# Fitting a nanobody to an archaeal chaperonin

An aspartate sits on a loop of this target, a negative charge with a leucine close by on either side. The target is a chaperonin from a Euryarchaeota archaeon, possibly just one domain of it, and the binder is a nanobody.

Target sequence: MRVLGNNVLVTQAEAETTTAGGIILQNDISSGNKPAVVISYGNGEEVTKMQLVAENKVFLDWSKSMPVELDGLKCAVIDCQHIKLIIE

Starting nanobody: EVQLVESGGGVVQPGGSLRLSCVASRISIRKRAMAWYRQTPGNQRDWLATILSEDIKTYADSVKGRFTVSRDNAKNTVYLQMNSLRPEDTALYYCRDSISDYWGQGTLVTVSS

The predicted pose of the binder on its target:
Amino acid sequence: MRVLGNNVLVTQAEAETTTAGGIILQNDISSGNKPAVVISYGNGEEVTKMQLVAENKVFLDWSKSMPVELDGLKCAVIDCQHIKLIIE
Amino acid sequence: EVQLVESGGGVVQPGGSLRLSCVASRISIRKRAMAWYRQTPGNQRDWLATILSEDIKTYADSVKGRFTVSRDNAKNTVYLQMNSLRPEDTALYYCRDSISDYWGQGTLVTVSS
């Protein structure tokens, strides 16, 4: 699998939420209050300038992402222009 | 070129345990998604488990609670701890680097009563 152009492949850590009553609140990768984790990225000029490395954490506009599944992981592909912050 | 070598397979009785290893070369596993699959003859490979970090792991429902994926970055090795083995777990087990799409040769696990 190869990420194309200025795209970035990310995942969000699976969030497990259990209330006092034992109810598990399922969270999707679209949760905007947690960073996404970089898995891979393309070789485009703009994404290369960002100097990303795997496991970098980023905040992004999830509404611009395309959901994908990678080996059981819920992931998303997004153009690097929609990444707003990098946590190094 | 990337090489993945699985080991640790063998013959075990039902209820037994095995620990599989996957040694990688020419890539660093610490910053990659690594996955385990298994295959029986005539069937497609079934996904079992994926590890991105010690905090980010996911499992197929069929093995959740029995199998644990882990890694040792110093040895560049991914492990699959398999407990409470059943005859249905008999298969050829593979690891892969989900980014480069490389498959290892596999290690055979036989669970026989």

Every structure and binding effect here is a model's prediction, not an experimental finding. Residues are numbered sequentially along each chain, without an antibody numbering scheme.

The aspartate is target Asp71. At the start, binder Tyr37 hydrogen-bonds to it, Arg96 forms a salt bridge with it, and Trp47 and Thr50 hydrogen-bond to its backbone. The binder's CDR loops also reach target Val37, Ile39, Leu73 and Met1. Each mutant is made from, and compared with, the best design so far, called the template.

## 1. p.Thr58Leu

With leucine at CDR2 position 58, computed binding goes down. Binder Thr58 rests against target Leu73, so a greasier residue looks reasonable, but the mutant cannot be placed reliably on the target. The leucine may simply fit this spot poorly.

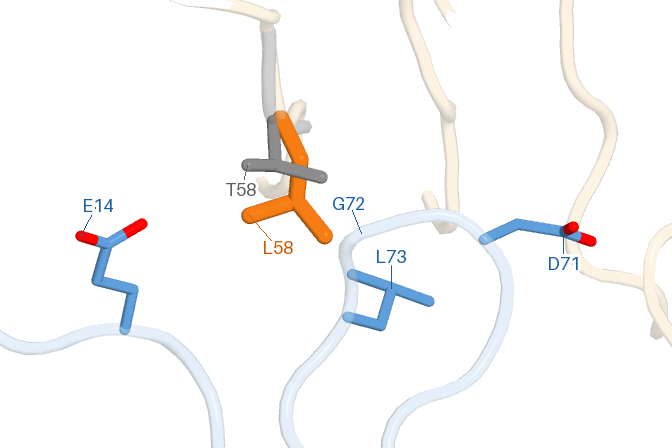
Binder p.Thr58Leu is laid onto the template's pose near target Gly72 and Leu73, with the old side chain gray, the new one orange and target residues blue. Each close-up shows one of several predicted models, with close polar atoms joined by dashes; the description keeps to bonds found in a majority of the models.

## 2. p.Ile56Tyr/p.Thr58Lys

These CDR2 swaps leave computed binding about level. Tyr56 trades isoleucine's packing on target Ala13 and Val37 for a hydrogen bond and packing with Thr11. Lys58 still touches target Leu73 and adds a salt bridge to Glu14. The new polar contacts bring no net gain, so the template stays.

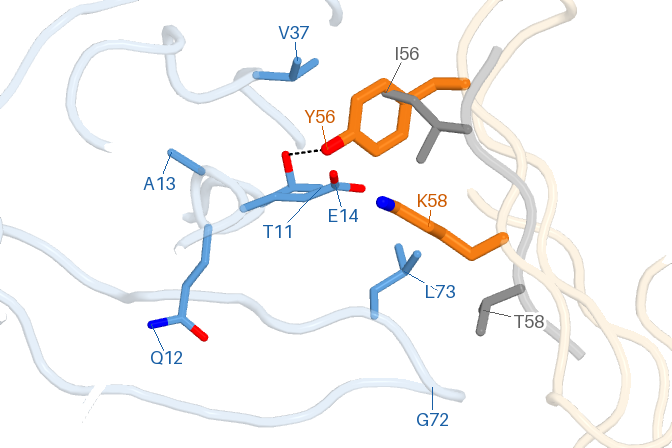
Binder p.Ile56Tyr/p.Thr58Lys is shown with target Thr11, Glu14, Val37 and Leu73.

## 3. p.Lys31Arg/p.Ile56Val

This mutant is superior by the score and becomes the template. In CDR1, Lys31 packs only on target Ala54, whereas Arg31 spreads across Val53, Ala54 and Glu55 and makes a backbone hydrogen bond to Glu55. The smaller Val56 only grazes the target. The broader CDR1 contact could explain the gain, though neither swap is tested alone.

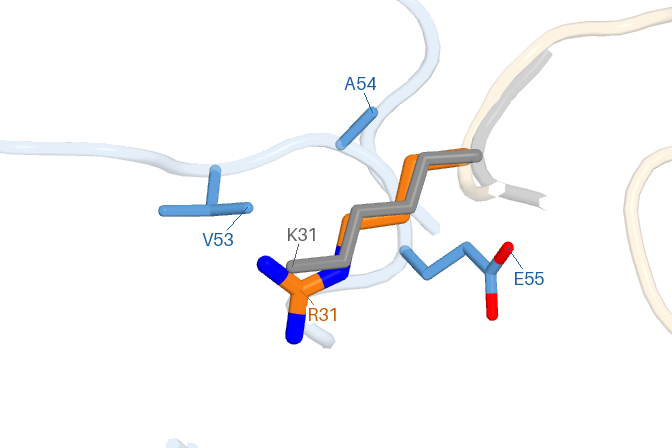
Binder p.Lys31Arg is shown with target Val53, Ala54 and Glu55.

## 4. p.Ser98Asp/p.Ile99Gln

Computed binding drops steeply with this CDR3 pair, and no dependable pose emerges. In the template, Ser98 hydrogen-bonds to target Asp71, while Ile99 packs on Met1 and Ile39. An aspartate could repel Asp71, and glutamine puts a polar group on a greasy patch. Either might do the damage.

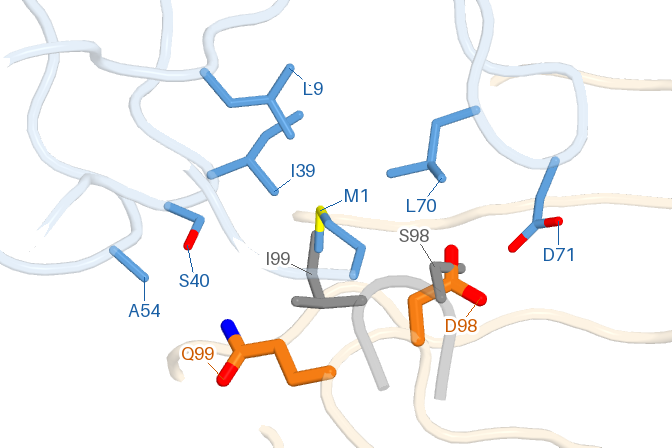
Binder p.Ser98Asp/p.Ile99Gln is shown with target Met1, Ile39, Leu70 and Asp71.

## 5. p.Arg31Asn/p.Leu52His

By the score, this mutant is far inferior. The swaps replace Arg31, which lies along target Val53 to Glu55, and CDR2's Leu52, which brushes Val37, Ile39 and their neighbors. With the mutant's placement uncertain, its contacts cannot show which swap matters.

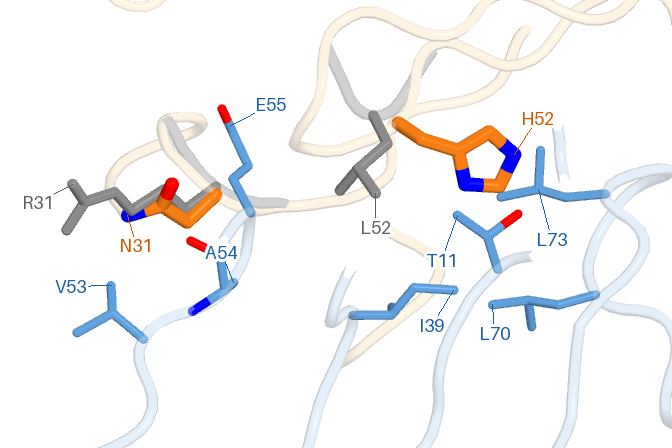
Binder p.Arg31Asn/p.Leu52His is laid onto the template's pose near target Ile39, Ala54 and Glu55.

## 6. p.Leu52Thr

Threonine at 52 sends computed binding sharply down, again without a trustworthy pose. Binder Leu52's light contacts hardly account for so large a loss. It may shield the target's hydrophobic strand or help shape CDR2, roles that threonine and the earlier histidine could both fill poorly.

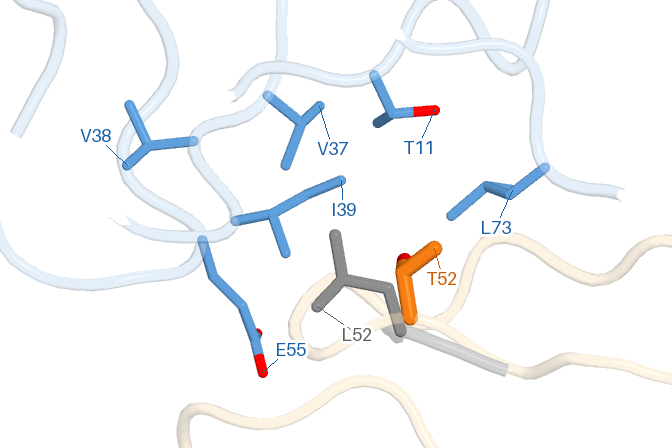
Binder p.Leu52Thr is laid onto the template's pose near target Val37, Val38 and Ile39.

## 7. p.Ile29Val

Trimming CDR1's Ile29 to valine leaves the score essentially unchanged. Neither side chain keeps a steady contact with the target, and the template retains isoleucine.

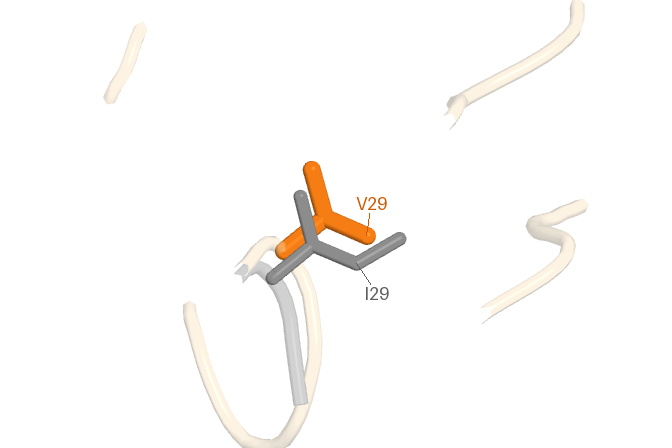
Binder p.Ile29Val is shown with no target residue close enough to draw.

## 8. p.Arg31Gly/p.Ile99Leu

Computed binding goes up, and both swaps join the template. Gly31 gives up arginine's packing but keeps the backbone hydrogen bond to target Glu55. Leu99 preserves the backbone pairing and packing with target Met1, while shifting from Ile39 to Leu70.

Elsewhere, binder Leu52 settles against target Ile39, and framework Arg71 loses its salt bridge to target Glu55. That bridge and a long side chain at 31 both seem dispensable, but the credit cannot be split between the swaps.

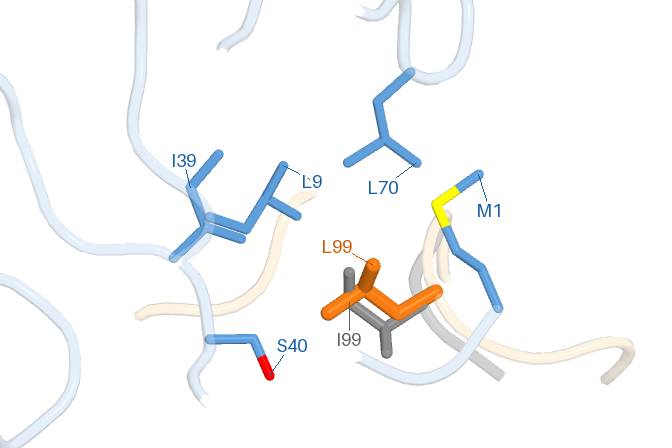
Binder p.Ile99Leu is shown with target Met1, Ile39 and Leu70.

## 9. p.Gly31Tyr/p.Arg96Asn

This pair is much inferior by the score, and its docking is unresolved. Neutral asparagine cannot reproduce the salt bridge from CDR3's Arg96 to target Asp71, a plausible cause. Tyrosine also adds bulk where Gly31 approaches target Glu55, so the blame may be shared.

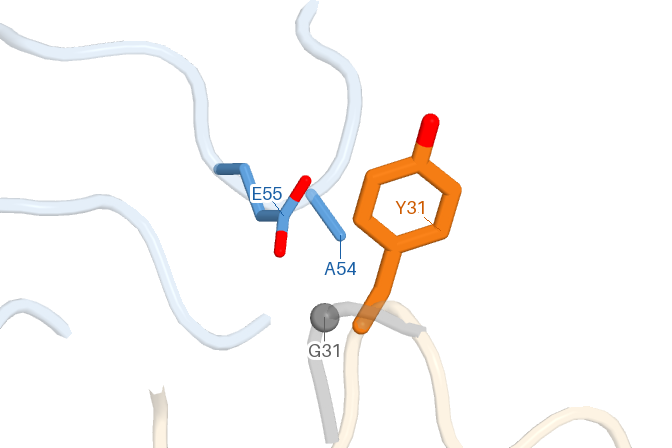
Binder p.Gly31Tyr is laid onto the template's pose near target Ala54 and Glu55.

## 10. p.Ser98Phe

Phenylalanine at 98 lowers computed binding. The ring packs on target Met1, Leu70 and Asp71, but has no hydroxyl to replace serine's hydrogen bond to Asp71. Binder Leu99 also moves from target Leu70 to Ser40, and Thr50 stops packing on Asp71. Extra greasy contact apparently does not repay these losses beside a charged group.

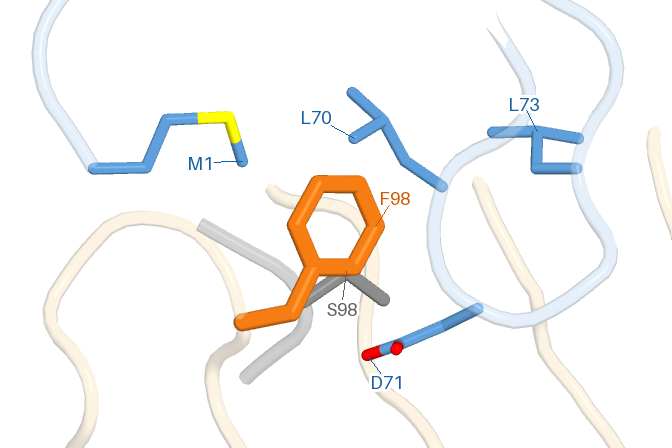
Binder p.Ser98Phe is shown with target Met1, Leu70 and Asp71.

## 11. p.Ala33Leu

Leucine at CDR1 position 33 proves superior by the score and is carried forward. Ala33 scarcely reaches target Leu70, while Leu33 packs on both Ile39 and Leu73. It probably fills a hydrophobic gap that a methyl group leaves open.

The neighbors adjust: binder Leu99 gains target Leu9, Leu52 eases off Val37 and Ile39, and Ser98 leaves Leu70.

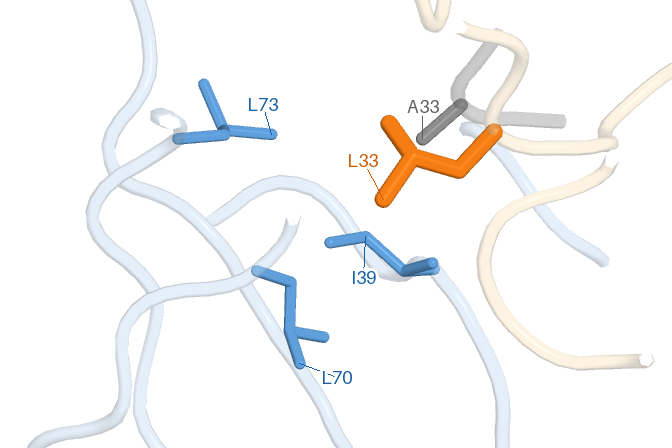
Binder p.Ala33Leu is shown with target Ile39, Leu70 and Leu73.

## 12. p.Gly31Val/p.Ser98Lys

Here computed binding falls a long way, with no convincing pose. Lysine might seem a natural partner for target Asp71, but it is much longer than the hydrogen-bonding Ser98 and could crowd the binder's Arg96. Valine may also constrain CDR1 where Gly31 skims target Ala54 and Glu55.

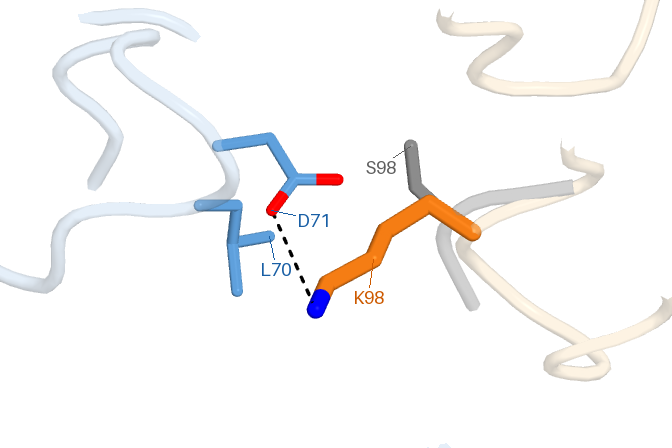
Binder p.Ser98Lys is shown with target Leu70 and Asp71.

## 13. p.Gly31Phe/p.Thr50Tyr

The two aromatics make a mutant that is far inferior by the score. Phe31 packs on target Ala54 and Glu55. In CDR2, Tyr50 abandons threonine's hydrogen bond to the target Asp71 backbone for one to the Leu70 backbone.

Binder Ala35, Trp47 and Ser98 each lose a contact with Asp71 too. That unraveling seems to outweigh the gains, which include the restored bridge from binder Arg71 to target Glu55.

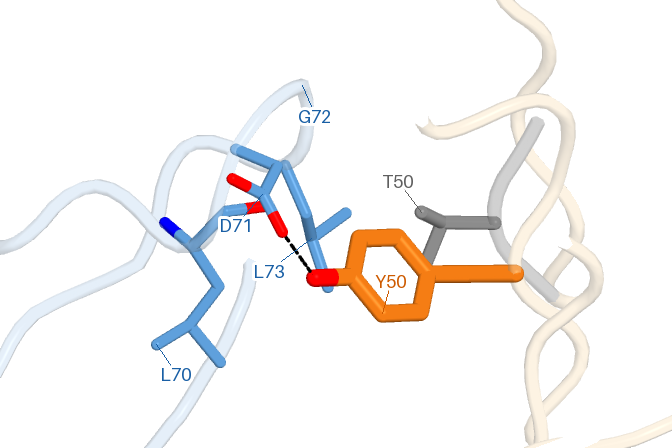
Binder p.Thr50Tyr is shown with target Leu70, Asp71 and Leu73.

## 14. p.Ser28Thr/p.Gly31Lys

With these CDR1 swaps, computed binding goes down. Position 28 makes no lasting target contact before or after. Lys31 packs on target Ala54 and Glu55, yet binder Leu99 loses Leu9. Lysine is the likelier cause, perhaps by nudging the whole binder, although it is not isolated.

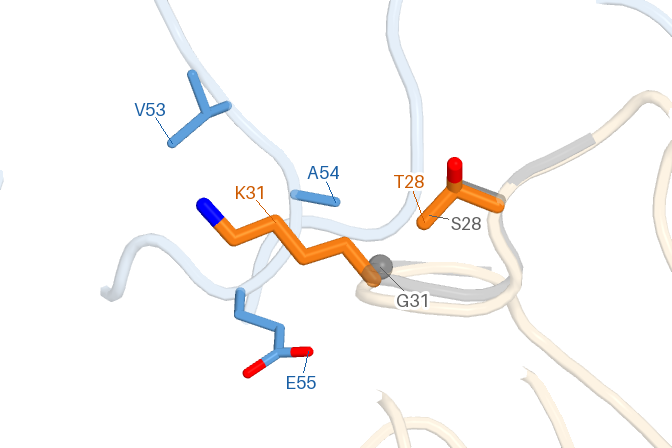
Binder p.Ser28Thr/p.Gly31Lys is shown with target Val53, Ala54 and Glu55.

## 15. p.Ser98Leu/p.Leu99Asp

A large fall in computed binding follows this CDR3 change. Leu98 packs on target Leu70 and Asp71 and pairs with the Met1 backbone, but serine's hydrogen bond is gone. Asp99 keeps its own backbone bond while losing the packing on target Met1 and Leu9. Both side chains look mismatched, with grease beside the charge and a charge beside the grease.

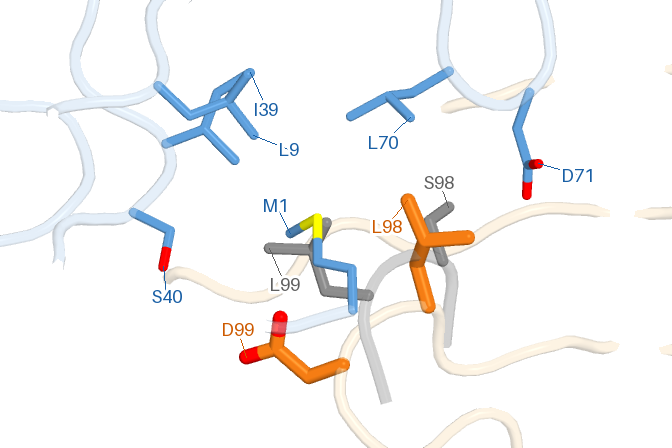
Binder p.Ser98Leu/p.Leu99Asp is shown with target Met1, Leu9, Leu70 and Asp71.

## 16. p.Val56Phe/p.Arg96Tyr

The score marks this mutant as greatly inferior. Val56, which now packs on target Val37 and Leu73, becomes a ring touching Thr11 and Val37. Tyr96 lies against target Asp71 without a salt bridge, and binder Tyr37 stops packing there. Since tyrosine at 56 was tolerated in an earlier pair, the missing charge at 96 is the stronger suspect.

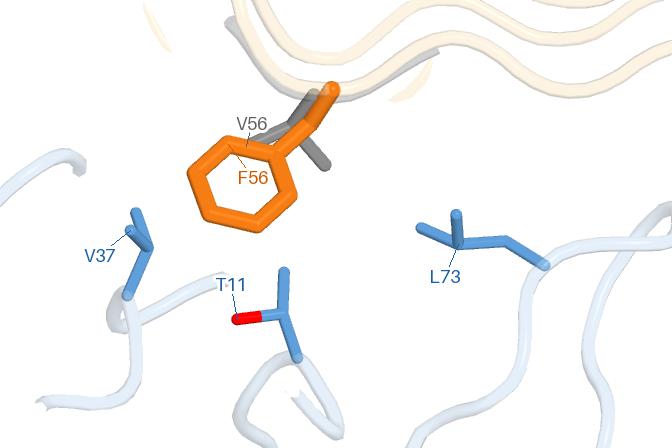
Binder p.Val56Phe is shown with target Thr11, Val37 and Leu73.

## 17. p.Asp55Phe/p.Leu99Phe

Computed binding declines with these two phenylalanines. CDR2 position 55 stays clear of the target. Phe99 keeps leucine's contacts with target Met1 and Leu9 and adds Ile39, Ser40 and Leu70. The contacts do not explain the loss, though the ring may fit awkwardly or the swap at 55 may unsettle CDR2.

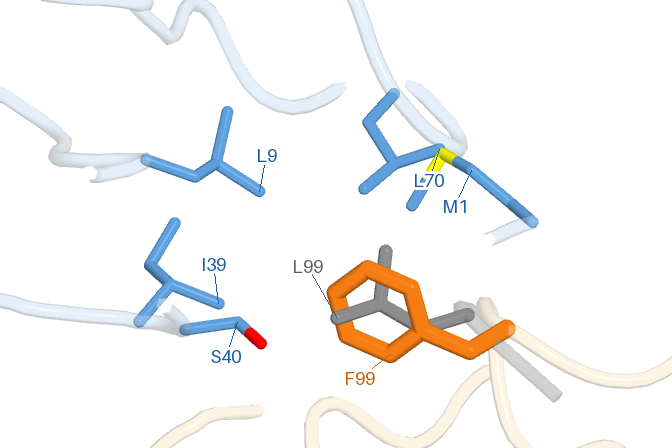
Binder p.Leu99Phe is shown with target Met1, Leu9, Ile39, Ser40 and Leu70.

## 18. p.Ala35Pro/p.Ser98Val

This combination ends up far inferior by the score. Pro35 in CDR1 touches target Asp71 as alanine does, but proline lacks a backbone NH and may distort the binder. Val98 exchanges serine's hydrogen bond to Asp71 for simple packing, and binder Leu99 loses target Leu9. Either swap could be responsible.

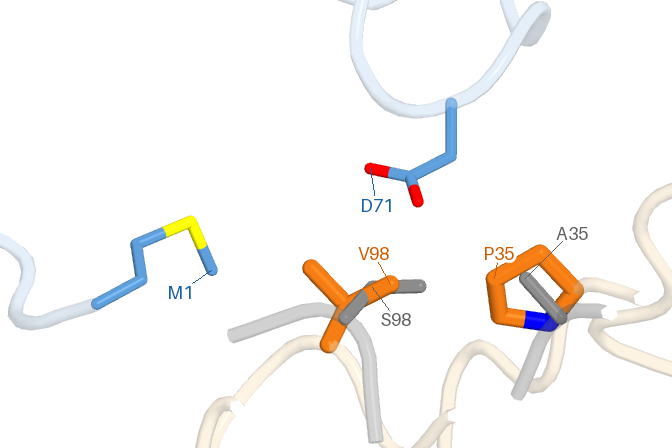
Binder p.Ala35Pro/p.Ser98Val is shown with target Met1 and Asp71.

## The resulting design

The best design is mutant 11, which carries p.Lys31Gly/p.Ala33Leu/p.Ile56Val/p.Ile99Leu relative to the start. Its computed binding is far above the starting nanobody's, and its interface is predicted with moderate confidence.

Final nanobody: EVQLVESGGGVVQPGGSLRLSCVASRISIRGRLMAWYRQTPGNQRDWLATILSEDVKTYADSVKGRFTVSRDNAKNTVYLQMNSLRPEDTALYYCRDSLSDYWGQGTLVTVSS

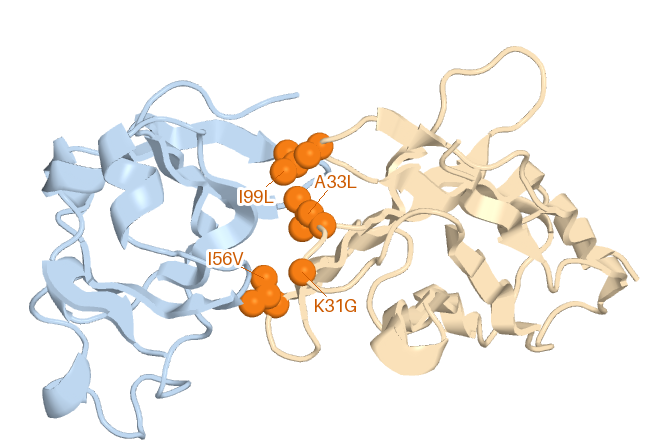
The final complex is shown with the target pale blue, the binder pale orange and the side chains that differ from the start as orange spheres.

## What this target wants

The predictions favor a close polar cradle for target Asp71: a positive charge from binder Arg96, hydrogen bonds from Tyr37 and Ser98, bonds to its backbone from Trp47 and Thr50, and little Ala35 alongside. Every mutant that replaces Arg96, Ser98 or Thr50 fares worse, although only Ser98 is changed alone.

Around that center, they favor medium-sized aliphatic side chains. Binder Leu33 covers target Ile39 and Leu73, Val56 meets Val37 and Leu73, and Leu99 packs on Met1 and Leu9 while pairing with the Met1 backbone. Leu52 is worth keeping despite its light contact. Threonine is preferred to leucine at 58, and glycine serves well at 31.

The models argue against bulky or greasy replacements around target Asp71 and against polar residues at binder positions 52 and 99. They also caution against adding contacts for their own sake, since several mutants gain new ones and still lose predicted binding.